The target is superoxide dismutase [Cu-Zn].

Target sequence: MAIVAIGVLCGASAAQADLTVPIAQATEHGPGKALGQITISESEYGLVFTPDIKGLKPGLHGFHVHEKPSCDPAEKDGKMTPAGGAGPHLDPDGAGKHGAPWGDGHLGDLPALYVAEDGTATHPVLAPRLNKLSQVEGHALMLHEGGDNYSDHPMKLGGGGGRFACGVVKQP

Starting antibody Fv, with heavy (HC) and light (LC) chains each numbered sequentially: VH: QVQLVQSGAEVKKPGASVKVSCKAFGYTFTMQFIHWVRQAPGQGLEWVGWIYPKAGITNYAQKFQGRVTMTRDTSISTAYMELSRLRSDDTAVYYCARLSPYYDDPSGLAYWGQGTMVTVSS VL: DIQMTQSPSSVSASVGDRVTIACRASQSISRYLNWYQQRPGKAPQLLIYAASKLQSGVPSRFSGSGSGTDFTLTINSLQPEDFATYYCQQNWDKGRTFGGGTKLEIK

A model of the two together, with the target as the first chain:
Amino acid sequence: MAIVAIGVLCGASAAQADLTVPIAQATEHGPGKALGQITISESEYGLVFTPDIKGLKPGLHGFHVHEKPSCDPAEKDGKMTPAGGAGPHLDPDGAGKHGAPWGDGHLGDLPALYVAEDGTATHPVLAPRLNKLSQVEGHALMLHEGGDNYSDHPMKLGGGGGRFACGVVKQP
Amino acid sequence: QVQLVQSGAEVKKPGASVKVSCKAFGYTFTMQFIHWVRQAPGQGLEWVGWIYPKAGITNYAQKFQGRVTMTRDTSISTAYMELSRLRSDDTAVYYCARLSPYYDDPSGLAYWGQGTMVTVSS
Amino acid sequence: DIQMTQSPSSVSASVGDRVTIACRASQSISRYLNWYQQRPGKAPQLLIYAASKLQSGVPSRFSGSGSGTDFTLTINSLQPEDFATYYCQQNWDKGRTFGGGTKLEIK
Repeated sequence: MAIVAIGVLCGASAAQADLTVPIAQATEHGPGKALGQITISESEYGLVFTPDIKGLKPGLHGFHVHEKPSCDPAEKDGKMTPAGGAGPHLDPDGAGKHGAPWGDGHLGDLPALYVAEDGTATHPVLAPRLNKLSQVEGHALMLHEGGDNYSDHPMKLGGGGGRFACGVVKQP
Repeated sequence: QVQLVQSGAEVKKPGASVKVSCKAFGYTFTMQFIHWVRQAPGQGLEWVGWIYPKAGITNYAQKFQGRVTMTRDTSISTAYMELSRLRSDDTAVYYCARLSPYYDDPSGLAYWGQGTMVTVSS
Repeated sequence: DIQMTQSPSSVSASVGDRVTIACRASQSISRYLNWYQQRPGKAPQLLIYAASKLQSGVPSRFSGSGSGTDFTLTINSLQPEDFATYYCQQNWDKGRTFGGGTKLEIK
């Protein structure tokens, strides 16, 4: 690897390729319009999620890793739910609550993504409790219609509401 | 206010079919999954399948694949479960049921019909 | 298929006792576990959803706990009306598998 110029001693360590996750609209009928992609990279301080997506409502949107690698609709709360097949927020330690990305809630609770006035999201966020790409492989990324206050109060799951956009993080 | 009202008891011979109805009241029928659960006399609860009425999409327990058909008539807010090639061990009370409308938590079956006894005897 | 195993199959207890019923899933189901009470001749009634949340109208002497594969229903200070059969149910996948049930008999 050319990047491994440092690398005779630590060269293999730089070989982990970033993950590129295609993002599509989540609909009751299945994945819809392609919206772009999110790139996931490792850093000293955690995984960095760099969006390159468009066609979103301006403002902050809840952003989470979900447990299952599916963006198909499924039953949730008795209703057909867009991207319901992704299941809950990733929670391997059984925290059982929503929280800040640095807190004691679901491991999959990420910093909200900012969407600019022109409907694009390009500003990266860092998840300090995720530090290996293998922790997100075989799961799904989810953007929600509403924001995220990093709490289960006053609304559960930060108040993000419906599932708007979804992408499967492929296994290697 | 949510209420599920089922059709009356049925007596059938082996090899026949039975069709149980479940009429929904007090909510938007097309927007809520209907589950079917049965219970043989003295036995536990057994999930049969579900239907999503808006699209007519179904999912059946593997045990019932090929013998069960779930349908609906949205004009009268009614779901149906039909079980074919009946055997004596299909004798059971058949329930329709629906989830609670809890937003953030995975919810359970909070609304149940009264049950329909289906007896299969030679 | 996700298999749900309940234990014990039956239990006898006295009014005022604390009773614990176990449910084990064949794979992790997070907190997607419901508990139902069924009195003789009646349809099941939802007691606990999301492993630990009380359904509206359920007495506080009922509680649920657990996550992953191992779950517990606890009845504190058993009352005569608690004589019933109790079922767990997973709702993690598209299927809705029930446990085999636990019959609670009051001495």

All structures and binding effects described here are computed predictions, not laboratory measurements.

## Round 1: LC Trp92Phe

LC Trp92, in CDR-L3, rests against target Glu67 and Lys68, and its backbone hydrogen-bonds to that lysine. Is binding gained or reduced with LC Trp92Phe?

Prediction: Reduced, so the starting design remains the current lead. The variant cannot be placed reliably on the target. The smaller ring may cover these long side chains less well, but there are no modelled contacts to confirm it.

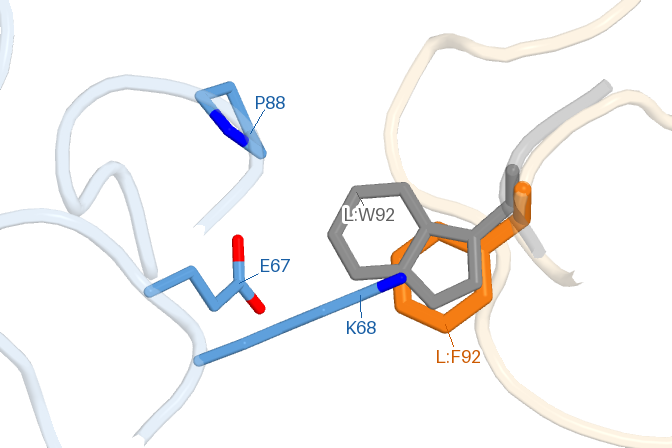
LC Trp92Phe overlaid on the earlier pose near target Glu67, Lys68 and Pro88, with the old side chain gray, the new one orange and target residues blue. Only one of the repeated predictions is pictured each time, with dashes for its possible hydrogen bonds; some don't hold up in repeat predictions, and the text doesn't count them.

## Round 2: HC His35Phe

HC His35, in CDR-H1, hydrogen-bonds to target Glu75. Does HC His35Phe make this binder stickier to the target?

Prediction: No, less sticky, and histidine stays. No dependable binding arrangement emerges. Phenylalanine's ring cannot donate a hydrogen bond, so it probably leaves the target's carboxylate short of a partner.

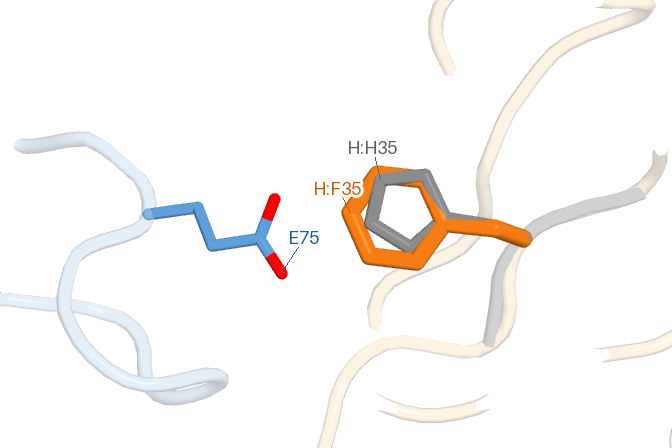
HC His35Phe overlaid on the earlier pose beside target Glu75.

## Round 3: HC Tyr103Lys

HC Tyr103, in CDR-H3, hydrogen-bonds through its backbone to target Lys76. Would the HC Tyr103Lys variant be a stronger or a weaker candidate for binding the target?

Prediction: Neither; it seems equivalent, and the current lead stands. The lysine only grazes target Lys76, Asp77 and Lys156. In this design, the tyrosine ring apparently contributes little that can be lost.

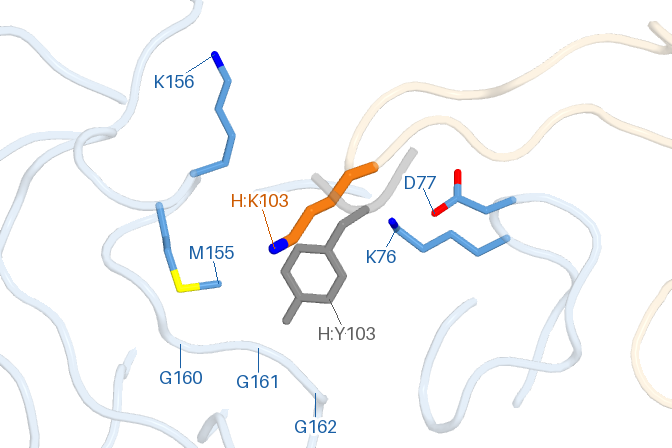
HC Tyr103Lys with nearby target residues, including Lys76, Asp77 and Lys156.

## Round 4: HC Gln32Tyr

HC Gln32, in CDR-H1, lies against target Gly78 and Lys79. Is binding gained or reduced with HC Gln32Tyr?

Prediction: Gained, by a wide margin, and this becomes the current lead. Tyrosine meets the same residues, while the HC Tyr103 backbone gains a hydrogen bond to target Asp77. A flat, rigid ring probably covers the exposed glycine backbone and the lysine's hydrocarbon stem better than flexible glutamine does.

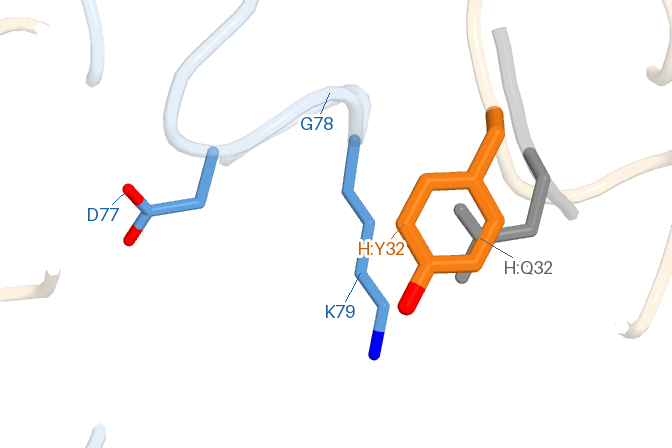
HC Gln32Tyr beside target Asp77, Gly78 and Lys79.

## Round 5: HC Leu99Gly + LC Trp92Tyr

HC Leu99, in CDR-H3, sits against target Glu75 and Gly78. LC Trp92 leans on target Lys68 and bonds to it through its own backbone. Does HC Leu99Gly + LC Trp92Tyr make the binder stickier?

Prediction: No, far less sticky, and neither mutation is kept. The variant has no convincing placement. Glycine removes a hydrophobic side chain and tyrosine shrinks an aromatic one, but this round cannot separate their effects.

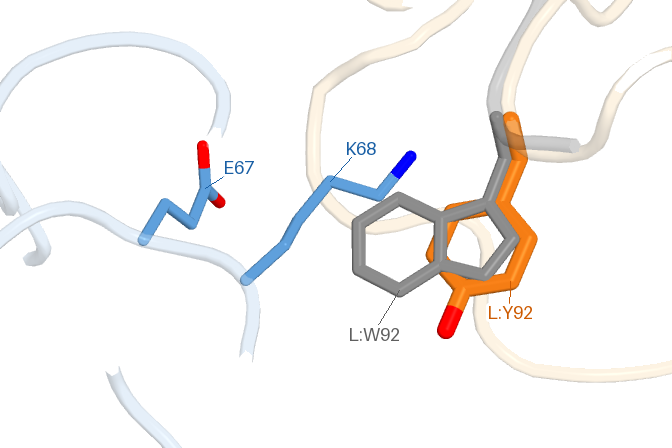
LC Trp92Tyr overlaid on the earlier pose near target Glu67 and Lys68.

## Round 6: HC Phe33Arg + HC Ile57Asp

HC Phe33, in CDR-H1, nestles among target Glu75, Lys79 and Met80 and shares a backbone hydrogen bond with Gly78. HC Ile57, in CDR-H2, just reaches target Met80. Would HC Phe33Arg + HC Ile57Asp give a stronger or a weaker candidate?

Prediction: Much weaker, it seems, so both are dropped. How the variant would sit is unclear. Placing charges beside a nonpolar methionine may be costly, though neither mutation can be blamed individually.

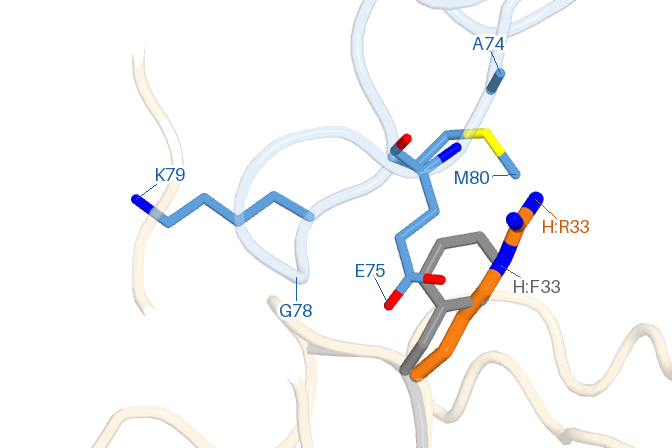
HC Phe33Arg overlaid on the earlier pose near target Glu75, Gly78, Lys79 and Met80.

## Round 7: HC Leu99Gly

Here HC Leu99, which contacts target Glu75 and Gly78, changes alone. Is binding gained or reduced with HC Leu99Gly?

Prediction: Greatly reduced, and leucine stays. Again no reliable complex emerges. Glycine probably leaves a cavity and loosens the base of CDR-H3. This mutation could account for round 5 by itself, leaving the effect of LC Trp92Tyr unknown.

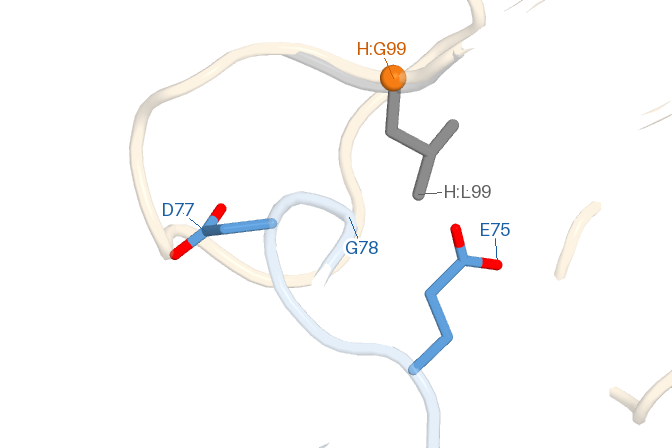
HC Leu99Gly overlaid on the earlier pose near target Glu75, Asp77 and Gly78.

## Round 8: HC Ser107Lys

HC Ser107, in CDR-H3, makes only glancing contact with target Asp77. Does HC Ser107Lys make the binder stickier?

Prediction: No, less sticky, and the current lead holds. Despite the nearby negative charge, lysine finds no lasting partner. Backbone hydrogen bonds from HC Tyr102 to target Asp77 and from HC Tyr103 to target Lys76 disappear, suggesting that the longer side chain disturbs the loop.

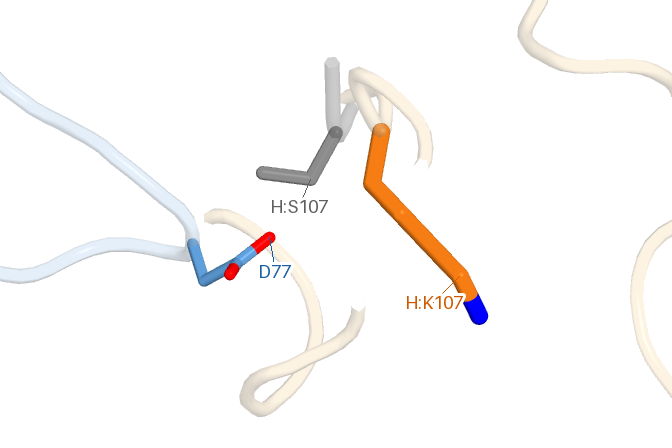
HC Ser107Lys near target Asp77.

## Round 9: HC Phe33Ile

HC Phe33 contacts target Glu75, Lys79 and Met80, with a backbone bond to Gly78. Would HC Phe33Ile give a stronger or a weaker candidate?

Prediction: Weaker, it seems, and it is set aside. Isoleucine keeps these interactions except the one with target Lys79, and HC Asp104 loses target Leu157. Elsewhere, HC Trp50 meets target Met80, HC Tyr52 hydrogen-bonds to target Glu28, and HC Tyr103 meets target Lys156. These gains apparently cannot replace the ring's broad surface.

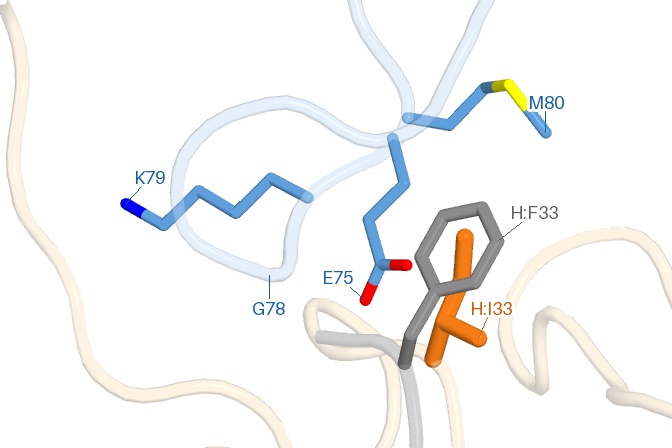
HC Phe33Ile among target Glu75, Gly78, Lys79 and Met80.

## Round 10: HC Phe33Ala

The same ring, lying against target Glu75, Lys79 and Met80, now gives way to a methyl side chain. Is binding gained or reduced with HC Phe33Ala?

Prediction: Sharply reduced, so phenylalanine stays. No trustworthy pose is found. Alanine could still make the backbone bond, so the likelier cause is lost side-chain packing.

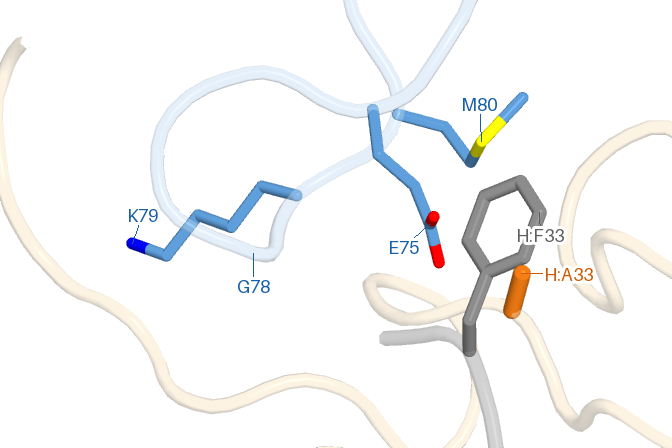
HC Phe33Ala with target Glu75, Gly78, Lys79 and Met80.

## Round 11: HC Met31Asp + LC Trp92Leu

HC Met31, in CDR-H1, skims target Gly78, Lys79 and Met80. LC Trp92 has its packing and backbone bond with target Lys68. Does HC Met31Asp + LC Trp92Leu make the binder stickier?

Prediction: Yes, stickier, and both mutations enter the current lead. Aspartate skims the same residues, while leucine only brushes target Lys68. HC Tyr103 trades its backbone bonds to target Lys76 and Asp77 for packing against Lys97 and His106 and a hydrogen bond to the His98 backbone. LC Ser30 loses a hydrogen bond to target Glu67.

The gain may reflect the reseated tyrosine, or attraction between the new aspartate and target Lys79. Neither mutation can be credited alone.

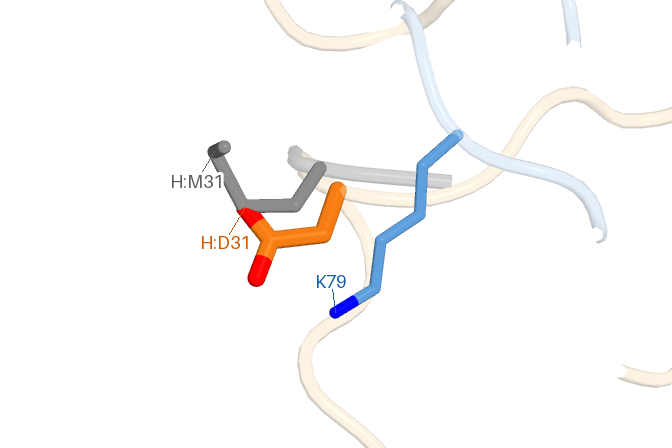
HC Met31Asp near target Lys79.

## Round 12: HC Phe33Leu

In the current lead, HC Phe33 still touches target Glu75, Lys79 and Met80 and bonds to the Gly78 backbone. Would HC Phe33Leu give a stronger or a weaker candidate?

Prediction: Much weaker, it seems, and it is not kept. Leucine retains all those partners, HC Trp50 gains contact with target Met80, and HC Tyr103 loses target His106. These changes hardly explain so large a drop; perhaps a flat ring fits more closely than a branched chain.

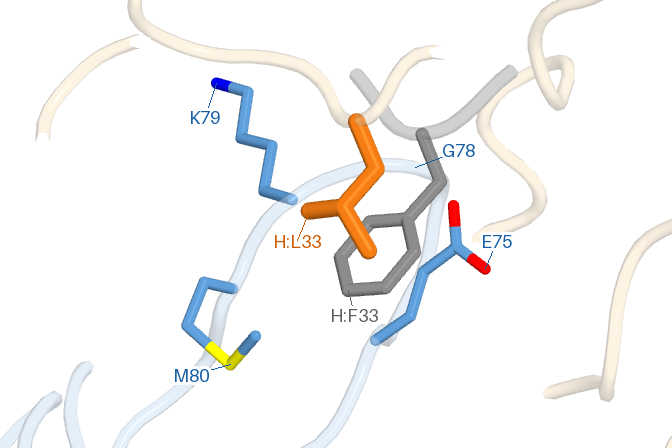
HC Phe33Leu among target Glu75, Gly78, Lys79 and Met80.

## Round 13: HC Pro101Lys + HC Tyr103Leu

HC Pro101, in CDR-H3, rests on target Asp77. HC Tyr103 now lies among target Lys97, His106, Asp152, Lys156 and Leu157, with hydrogen bonds to His98, Asp152 and Lys156. Is binding gained or reduced with HC Pro101Lys + HC Tyr103Leu?

Prediction: Heavily reduced, and both are discarded. The binder shifts, with lysine against target Asp77 and leucine scarcely reaching that same residue. Losing the tyrosine's network plausibly hurts, but the proline replacement may matter as much.

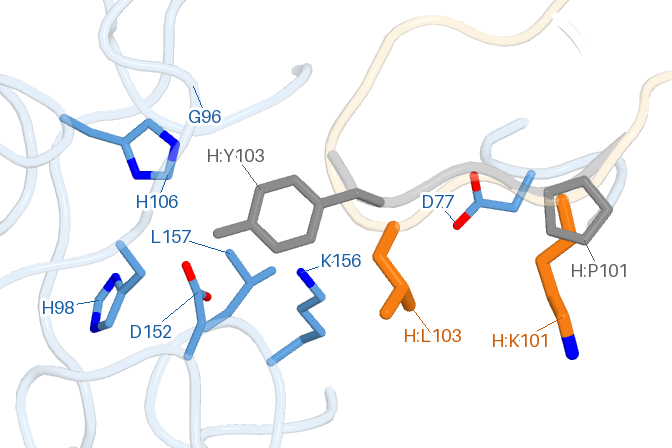
HC Pro101Lys + HC Tyr103Leu with target residues including Asp77, His98, His106, Asp152 and Lys156.

## Round 14: HC Pro101Lys

Now HC Pro101, beside target Asp77, changes alone. Does HC Pro101Lys make the binder stickier?

Prediction: No, far less sticky, so proline stays. Lysine still contacts target Asp77, and HC Asp104 gains a salt bridge with target Arg163. However, HC Tyr103 loses target Lys97, His98 and His106. Proline's constrained backbone probably holds the loop in the shape that seats this tyrosine.

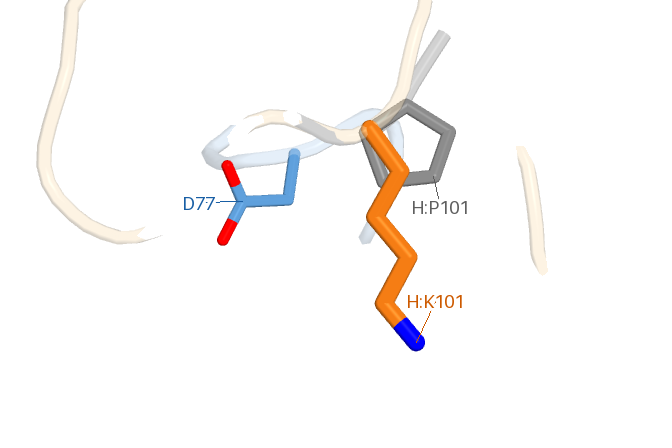
HC Pro101Lys beside target Asp77.

## Round 15: HC Phe33Tyr + HC Tyr52Ser

HC Phe33 contacts target Glu75 and Gly78 through Met80, while HC Tyr52, in CDR-H2, presses on that same methionine. Would HC Phe33Tyr + HC Tyr52Ser give a stronger or a weaker candidate?

Prediction: Far weaker, it seems, and the current lead is unchanged. The variant's position on the target is uncertain. The added hydroxyl may crowd a snug site, or serine may leave the methionine uncovered; the paired change cannot distinguish these possibilities.

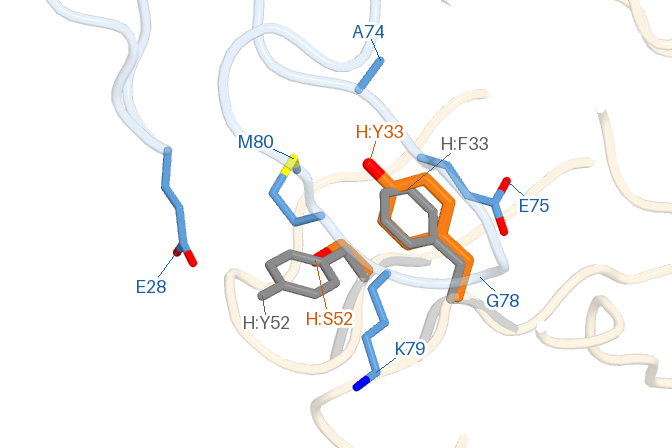
HC Phe33Tyr + HC Tyr52Ser overlaid on the earlier pose near target Glu28, Glu75, Lys79 and Met80.

## Round 16: HC Asp31Trp + LC Tyr32Ser

HC Asp31 lightly touches target Gly78, Lys79 and Met80. LC Tyr32, in CDR-L1, hydrogen-bonds to target Glu67 and lies against Lys68. Is binding gained or reduced with HC Asp31Trp + LC Tyr32Ser?

Prediction: Greatly reduced, and neither is carried forward. Tryptophan touches the same residues just as lightly, and serine merely grazes target Pro88. As the binder shifts, HC Pro101 loses target Asp77, and HC Tyr103 exchanges target Lys97 and His98 for a backbone bond to Asp77. HC Lys54 gains a salt bridge to target Glu28, and HC Pro106 meets target Pro88. Removing the LC ring may unseat the binder, though the bulky tryptophan could also contribute.

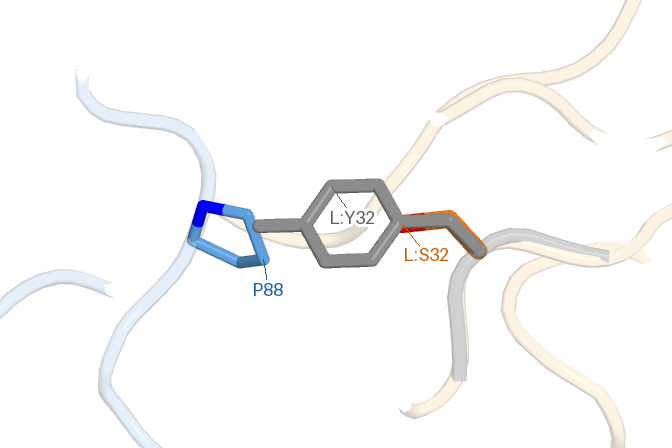
LC Tyr32Ser near target Pro88, with the earlier binder overlaid on the new pose.

## Round 17: HC Tyr102Ser

HC Tyr102, in CDR-H3, hydrogen-bonds to target Asp77 through its backbone. Does HC Tyr102Ser make the binder stickier?

Prediction: Yes, stickier, and this becomes the current lead. Serine keeps that bond, adds a backbone bond to target Lys156, and reaches target Asp77 with its hydroxyl. The short side chain probably places a donor beside the carboxylate, where tyrosine's distant hydroxyl could not sit.

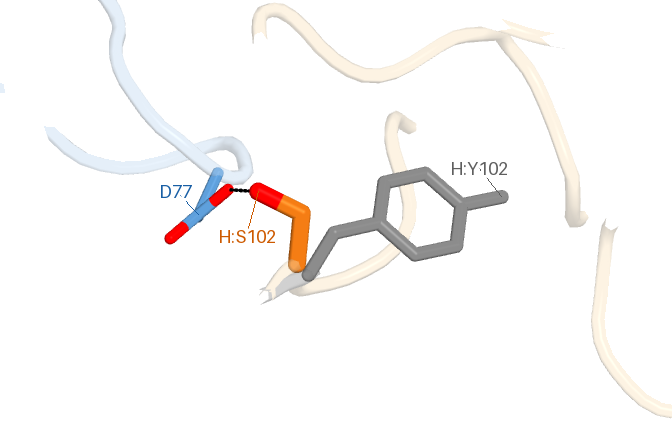
HC Tyr102Ser beside target Asp77.

## What this target wants

The best design overall carries HC Met31Asp + HC Gln32Tyr + HC Tyr102Ser + LC Trp92Leu and is predicted to bind far better than the start.

Its sequence: VH: QVQLVQSGAEVKKPGASVKVSCKAFGYTFTDYFIHWVRQAPGQGLEWVGWIYPKAGITNYAQKFQGRVTMTRDTSISTAYMELSRLRSDDTAVYYCARLSPSYDDPSGLAYWGQGTMVTVSS VL: DIQMTQSPSSVSASVGDRVTIACRASQSISRYLNWYQQRPGKAPQLLIYAASKLQSGVPSRFSGSGSGTDFTLTINSLQPEDFATYYCQQNLDKGRTFGGGTKLEIK

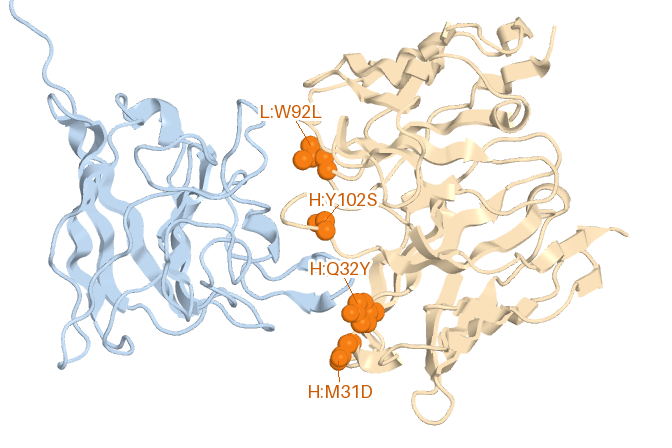
The whole final complex, with the target pale blue, the binder pale orange and side chains that differ from the start as orange spheres.

The predictions favor close packing around target residues Glu75 to Met80, using tyrosine at HC 32, phenylalanine at HC 33 and leucine at HC 99, with HC Tyr52 alongside. Target Glu75 also takes polar partners: a hydrogen bond from HC His35 and a salt bridge from LC Arg96.

In CDR-H3, they favor rigid proline at HC 101 and a small hydrogen-bond donor at HC 102. HC Tyr103 offers a ring and hydroxyl to the patch around target His98, His106 and Asp152, while HC Asp104 pairs with target Lys76. Nearby, LC Arg31 and LC Tyr32 engage target Glu67, and the LC Leu92 backbone bonds to target Lys68. That leucine is supported only in combination with HC Asp31.

The predictions argue against aliphatic replacements at HC 33, glycine at HC 99 and removing the donor at HC 35. They also disfavor lysine at HC 101 or HC 107, where preserving the loop's shape appears to matter more than offering target Asp77 an opposite charge.